Antibody Fv substitutions against PqqD

Target, coenzyme PQQ synthesis protein D (PqqD) from Lachnospiraceae: MLVKRIRLKPGYVLLEMGGEFNIFSEADKMNGSLVCMPSINELGIALWALMEKGVDCEGLIRYTMERNGIDEEEAELDVGEFLAKLIHAGIVDCDK

Starting Fv, with heavy and light chains each numbered sequentially: VH: QVQLQESGPGLVAPSQSLSITCTVSGFSLSTRGVNWVRQPPGKGLEWLGMISSKGKTYYNSALKSRLSISKDNSKSQVFLKMNSLHTDDTARYYCARDSLLILYYWGQGTTLTVSS VL: DIVLTQSPASLSASVGETVTITCRASGNIIGILAWYQQKQGKSPQLLVYYDNLLEDGVPSRFSGSGSGTQYSLKINSLQPEDFGSYYCQHAQRYIITFGGGTKLEIK

Structure prediction before any mutation:
């Protein structure tokens, strides 16, 4: 597996605003200046909570399979695209 | 343990059809798909298409009219077929499997020469 | 569909030099971007994935960076084993696109 460990960088929070969940830098929130991150769907909300608990990539994939009733290939695509979004935004580090 | 190996005819005349087989081990074709990539001599990599675990096929749009990918799960084999061969189809043909959307596992490739 | 344009197409450099290879996308990258090294007569090998993560065993003199439409692979202090061809790749869902490649030759 190319990605095994996933680390959320400190200082980011998932918040509900206007009926949508978004990821914010805590520093920006506390200063009253918010940087809007991409919105997060229901799967993303669940994966975020699991990542906060230290669940590894295999665990995220298995959770997605069970939650959405999909096979491992499809779950890997969904988790992989979610991780890519967070990596592009500088919110997550991954390694083997 | 994931391994892929290509086998094909080596030499084919123009206007004929290509058939190349990818034999896999270390995983099941019922759980993972396989990609095909080719490389003409001295040139770059070109993705041809893939067949998913569920048997759906996806193709490079520039080549889709000539390509067909199929598989036999029980034999652990994936088949690449290409019709109406031209000398420009001379290339090394690889099969590959992704991990998290990255082509991590590659076969050694097999060379196809299209010549009279 | 995303089109990846690599530059330069070929590059001559000496051992010890630092080189940068670029990959420009036709639109903002939303999928997975990776870099491969291919030595003569061998299958491609993964170097960098998820923009900047190094595969196991890849020396730290390799680094990936970029955002939006512009991505780069940098090789510090070239070694003799670094000469070969380099490809960027984008993947989204089941669709994969390669850049045209960069051939890195010894000067």

All structures and binding outcomes described here were predicted by computation, not measured.

1. Heavy S53K, in CDR-H2, was expected to reduce affinity sharply. In the starting design, the serine hydrogen-bonded to target D71 and E73, and its backbone also bonded to E73. The mutant could not be placed reliably on the target. Although lysine complements acidic residues in charge, this spot may need a short hydrogen-bonding side chain.

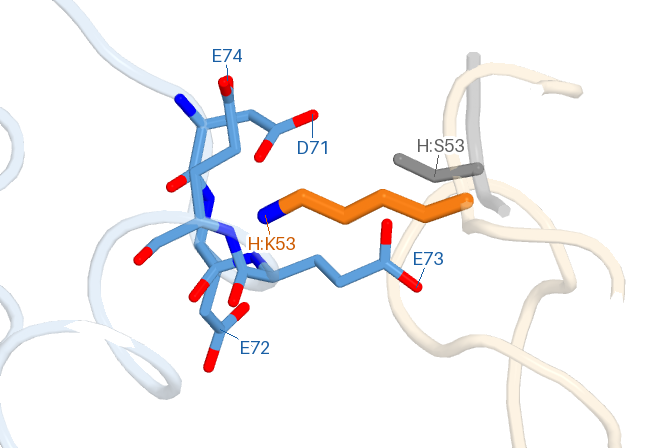
Heavy S53K overlaid on the parent's pose, with the old side chain gray, the new one orange and target D71, E72, E73 and E74 blue. Dashes in these pictures mark polar contacts in a single prediction; the text goes by what most predictions agree on, which may be fewer bonds.

2. Heavy I102V, in CDR-H3, was expected to enhance affinity, and this mutant became the parent. Valine, one carbon smaller, lay against target L2 as isoleucine had. Elsewhere, light I30 gained contact with target H88, while light I32 lost contact with target A84. These shifts did not clearly explain the gain.

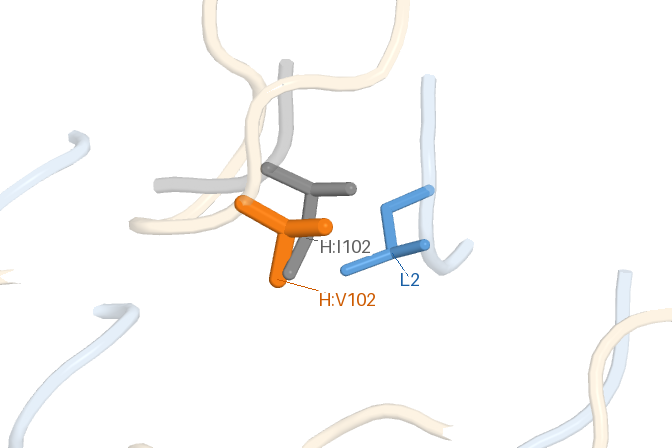
Heavy I102V beside target L2.

3. Together, heavy S53G, heavy Y104W and light E55V were expected to reduce affinity greatly. In the parent, heavy S53 bonded to target D71 and E73, heavy Y104 touched target L2 and bonded to K96, and light E55 formed a salt bridge with that same lysine. No dependable complex emerged. Losing polar partners at both sites was a plausible cause, but no single substitution could be blamed.

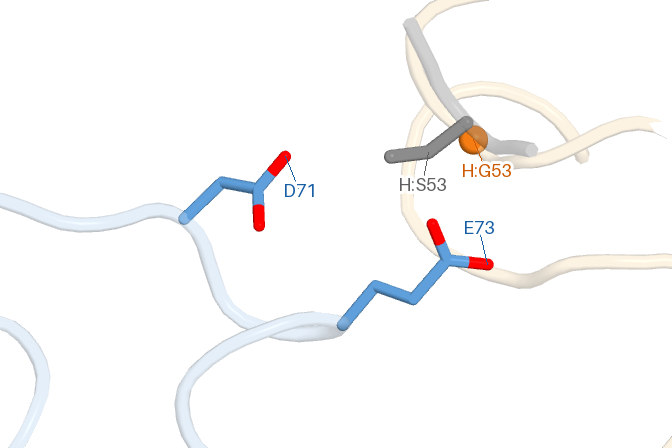
Heavy S53G superimposed on the parent's pose, with target D71 and E73.

4. A large reduction in affinity was predicted for heavy R32Y, in CDR-H1. The arginine had rested on target E72 and formed salt bridges with E72 and E76. The mutant's binding mode was uncertain, possibly because a neutral ring cannot replace a positive charge shared by two glutamates.

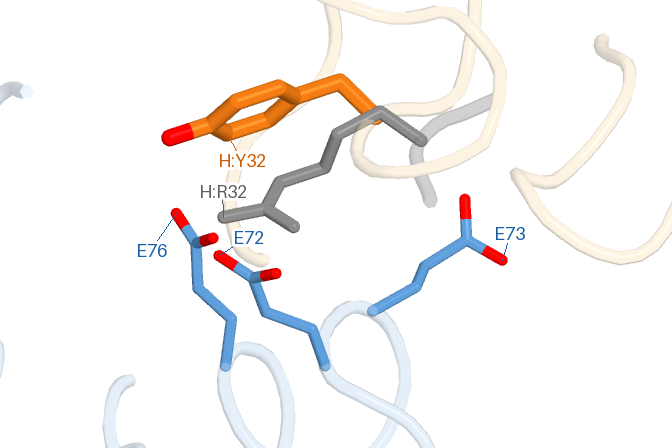
Heavy R32Y laid over the parent's pose, near target E72, E73 and E76.

5. The mutant combining heavy L100K, heavy Y105W and light E55Y was expected to have much lower affinity. Heavy L100 had nestled among target L2, V3, C57, E76 and G80, whereas lysine made only a hydrogen bond to the V3 backbone. Heavy W105 lost the tyrosine's bond to the backbone of target M1. Light Y55 reached M1 but gave up the salt bridge to target K96. Heavy R32 also lost its hold on target E72. Lost packing and lost charge pairs probably both contributed.

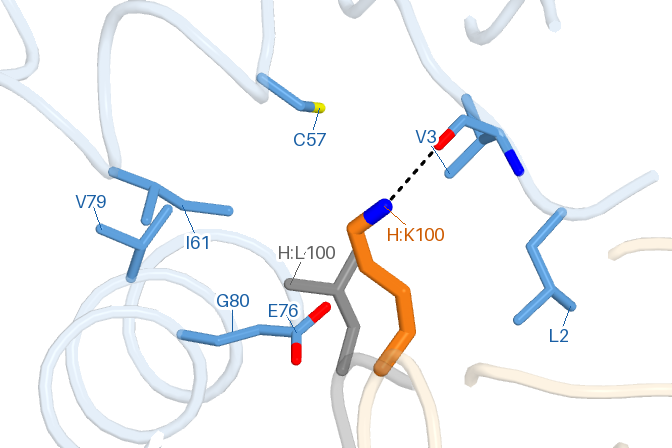
Heavy L100K among target L2, V3, C57, I61, E76, V79 and G80.

6. Light L53V, in CDR-L2, left predicted affinity essentially unchanged, so the parent was retained. Leucine had leaned on target I87, while the shorter valine only grazed I87 and C94. That packing apparently contributed little.

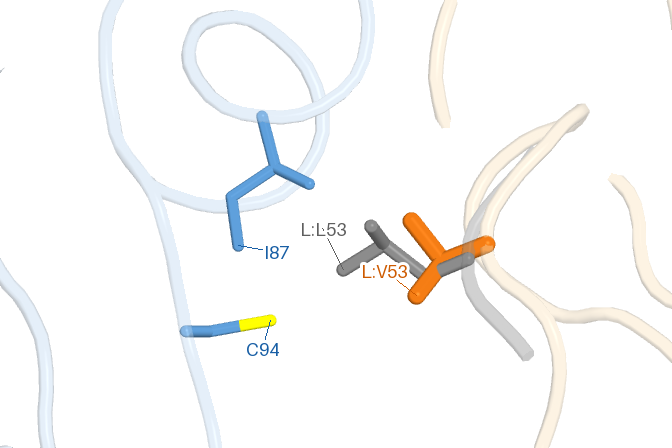
Light L53V with target I87 and C94.

7. Light Y50W, also in CDR-L2, was expected to reduce affinity. Tyrosine had covered target A84 and I87, and tryptophan extended this to V3, G80 and L83. However, heavy S99 lost its hydrogen bonds to target E76 and the L2 backbone, and heavy S53 no longer packed against target E73. The larger ring may have gained its contacts at the expense of the heavy chain's fit.

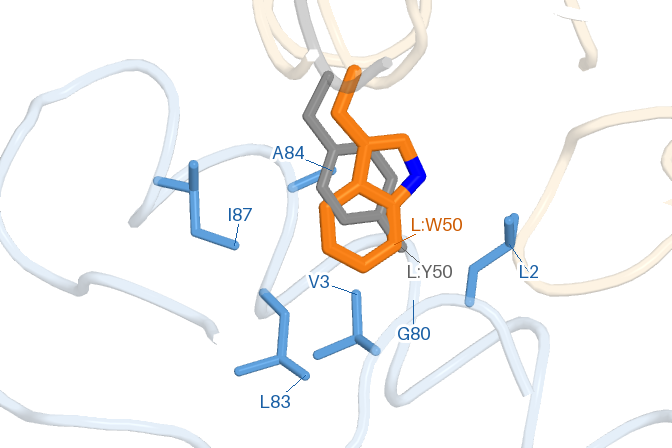
Light Y50W with target L2, V3, G80, L83, A84 and I87.

8. Enhanced affinity was predicted for light I30E, in CDR-L1, and it was carried forward. Isoleucine had touched target H88; glutamate instead lay along target K85 and formed a salt bridge with it. Light I32 also gained contact with target E81, while light Y49 lost contact with target V3. The new charge pair was the likeliest source of the benefit.

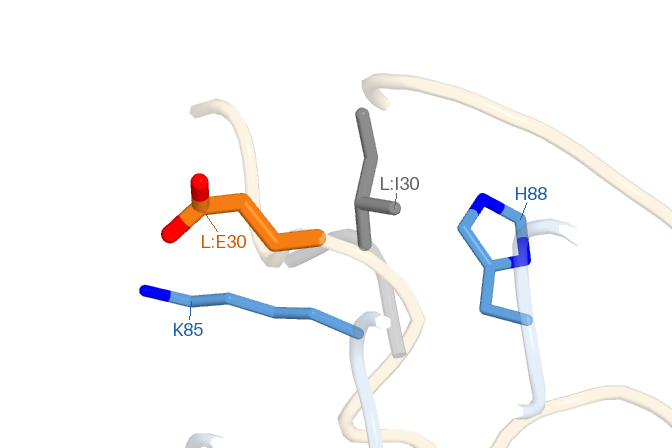
Light I30E near target K85 and H88.

9. Heavy R32Y, repeated on the new parent, was again expected to reduce affinity severely. It removed the salt bridges to target E72 and E76, and no convincing placement was found. The added light-chain salt bridge seemingly could not compensate.

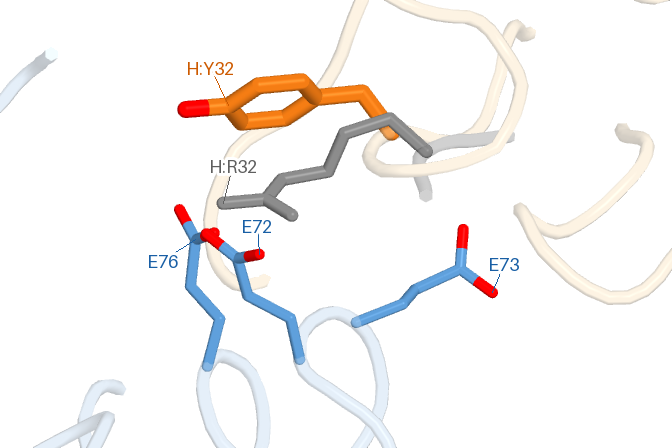
Heavy R32Y overlaid on the parent's pose, with target E72, E73 and E76.

10. Heavy T31I, in CDR-H1, made no appreciable difference to expected affinity and was not kept. Threonine had only brushed target E72 and E73. Isoleucine packed against E72, and heavy K54 gained a salt bridge to target D71, but these extra contacts brought no evident benefit.

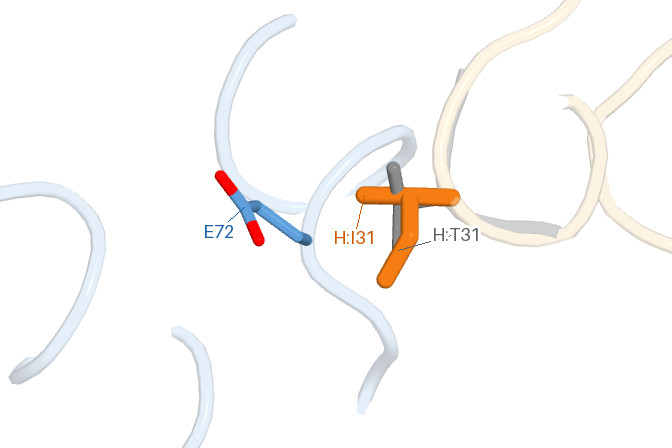
Heavy T31I beside target E72.

11. With heavy S52N, in CDR-H2, predicted affinity stayed about level, and the parent stood. Both serine and asparagine made only glancing contact with target E73, which suggested that neither small polar residue did much for binding.

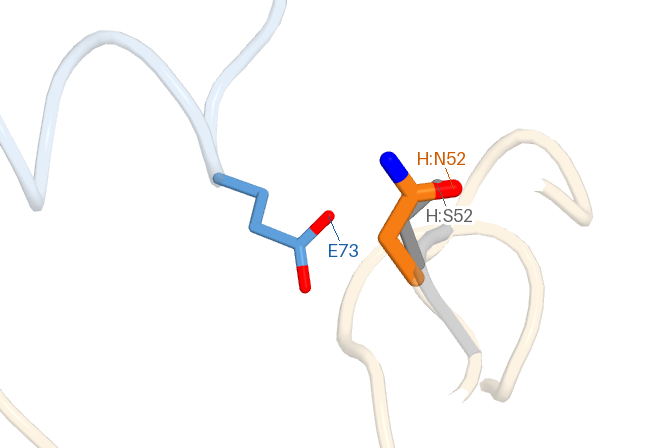
Heavy S52N next to target E73.

12. Heavy R32Y, heavy S99E and light L53V were jointly expected to reduce affinity steeply. The parent had used heavy R32 to pair with target E72 and E76, heavy S99 to bond to target E76 and the L2 backbone, and light L53 to contact target I87. The mutant had no trustworthy bound structure. A glutamate near E76 might be repelled, but heavy R32Y alone had been enough for a large loss, so the effect of heavy S99E remained unknown.

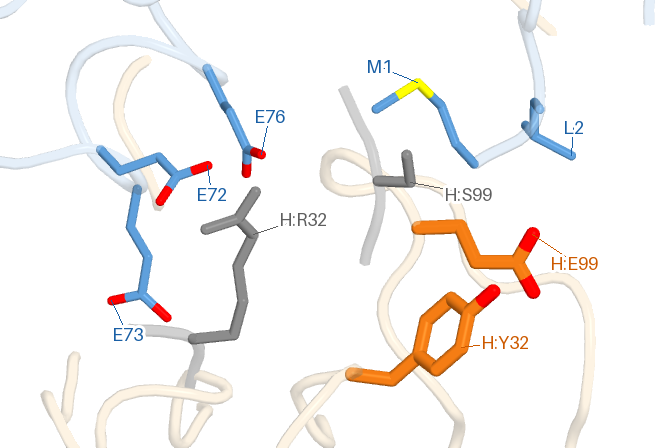
Heavy S99E and R32Y with target M1, L2, E72, E73 and E76.

13. Light N52K, in CDR-L2, was expected to leave affinity much the same and was not adopted. Asparagine had skimmed target I87 and H88. Lysine settled against H88 but formed no salt bridge, perhaps explaining why the added charge achieved little.

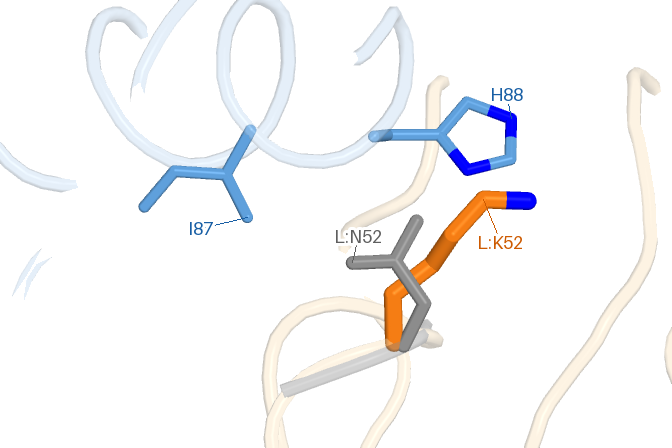
Light N52K near target I87 and H88.

14. On its own, heavy L100K was expected to reduce affinity. This CDR-H3 leucine had contacted target L2, V3, C57, E76, V79 and G80, with a backbone hydrogen bond to E76. Lysine kept only L2 and V3. Nearby hydrogen bonds rearranged, with heavy S99, Y104 and Y105 losing their original ones, and heavy D98 came close to the like-charged target E73. The largely nonpolar pocket appeared to suit leucine better than a charged side chain, despite the nearby acid.

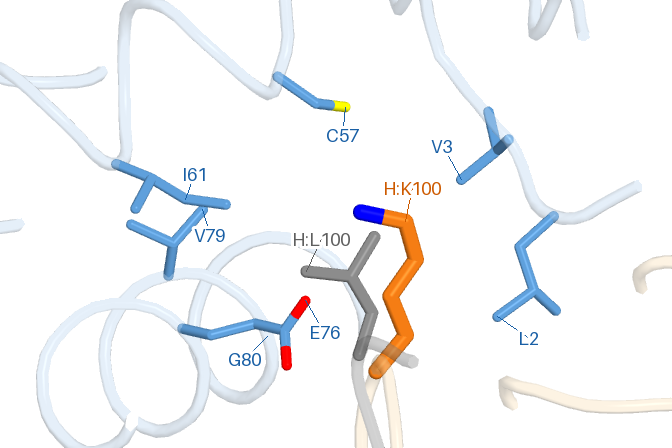
Heavy L100K with target L2, V3, C57, I61, E76, V79 and G80.

15. Combining heavy T31I, heavy D98L and light L53V was expected to enhance affinity, and all three were kept. Heavy I31 packed against target E72, while light V53 loosened the contact with target I87. In CDR-H3, heavy D98 had scarcely reached target L77, and leucine likewise only skirted E76 and L77. Light Y49 gained contacts with target V3 and C94, and light Y50 with target L2, though heavy S99 lost its bond to target E76. Removing a negative charge beside an acidic surface may have helped, since the other two substitutions had been neutral singly. Heavy D98L was never tried alone, however, so the credit belonged to the combination.

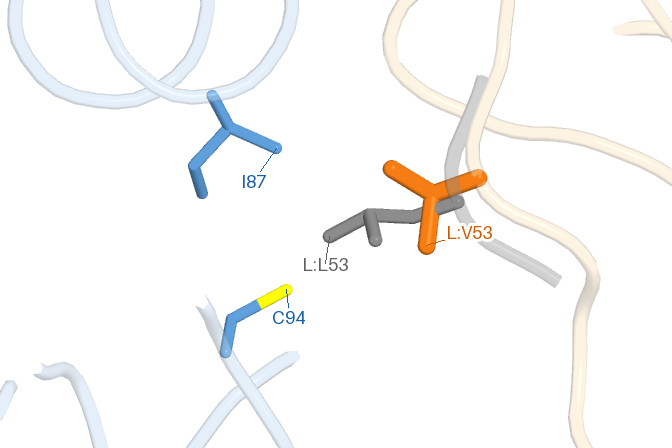
Light L53V beside target I87 and C94.

Mutant 15 was the best design overall, with predicted affinity far above that of the start. It carried heavy T31I, D98L and I102V, and light I30E and L53V.

Final Fv: VH: QVQLQESGPGLVAPSQSLSITCTVSGFSLSIRGVNWVRQPPGKGLEWLGMISSKGKTYYNSALKSRLSISKDNSKSQVFLKMNSLHTDDTARYYCARLSLLVLYYWGQGTTLTVSS VL: DIVLTQSPASLSASVGETVTITCRASGNIEGILAWYQQKQGKSPQLLVYYDNVLEDGVPSRFSGSGSGTQYSLKINSLQPEDFGSYYCQHAQRYIITFGGGTKLEIK

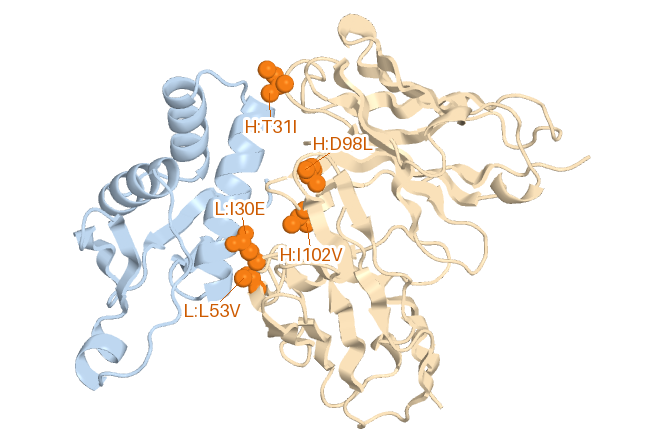
The whole final complex, with the target pale blue, the Fv pale orange and side chains that differ from the start as orange spheres.

The predictions favored a binder that matched both the charged and the nonpolar patches of PqqD. At the target's acidic D71, E72, E73 and E76, they preferred a positive arginine at heavy 32 and a small, hydrogen-bonding serine at heavy 53. Around target L2 and V3, they favored hydrophobic residues of suitable size: leucine at heavy 100 and valine at heavy 102. Tyrosine at light 50 suited target A84 and I87, and glutamate at light 30 complemented target K85. The final model also paired light E55 with target K96 and light R93 with target D78 and E81, although neither position was tested in isolation. An uncharged residue at heavy 98 was a more tentative preference.

The substitutions to avoid, by these predictions, were tyrosine at heavy 32, lysine at heavy 53 or 100, and the bulkier tryptophan at light 50. Single changes at heavy 31 and 52 and light 52 and 53 mattered little. Added charge was favored where it found a specific partner, and added contact alone was not enough to enhance expected affinity.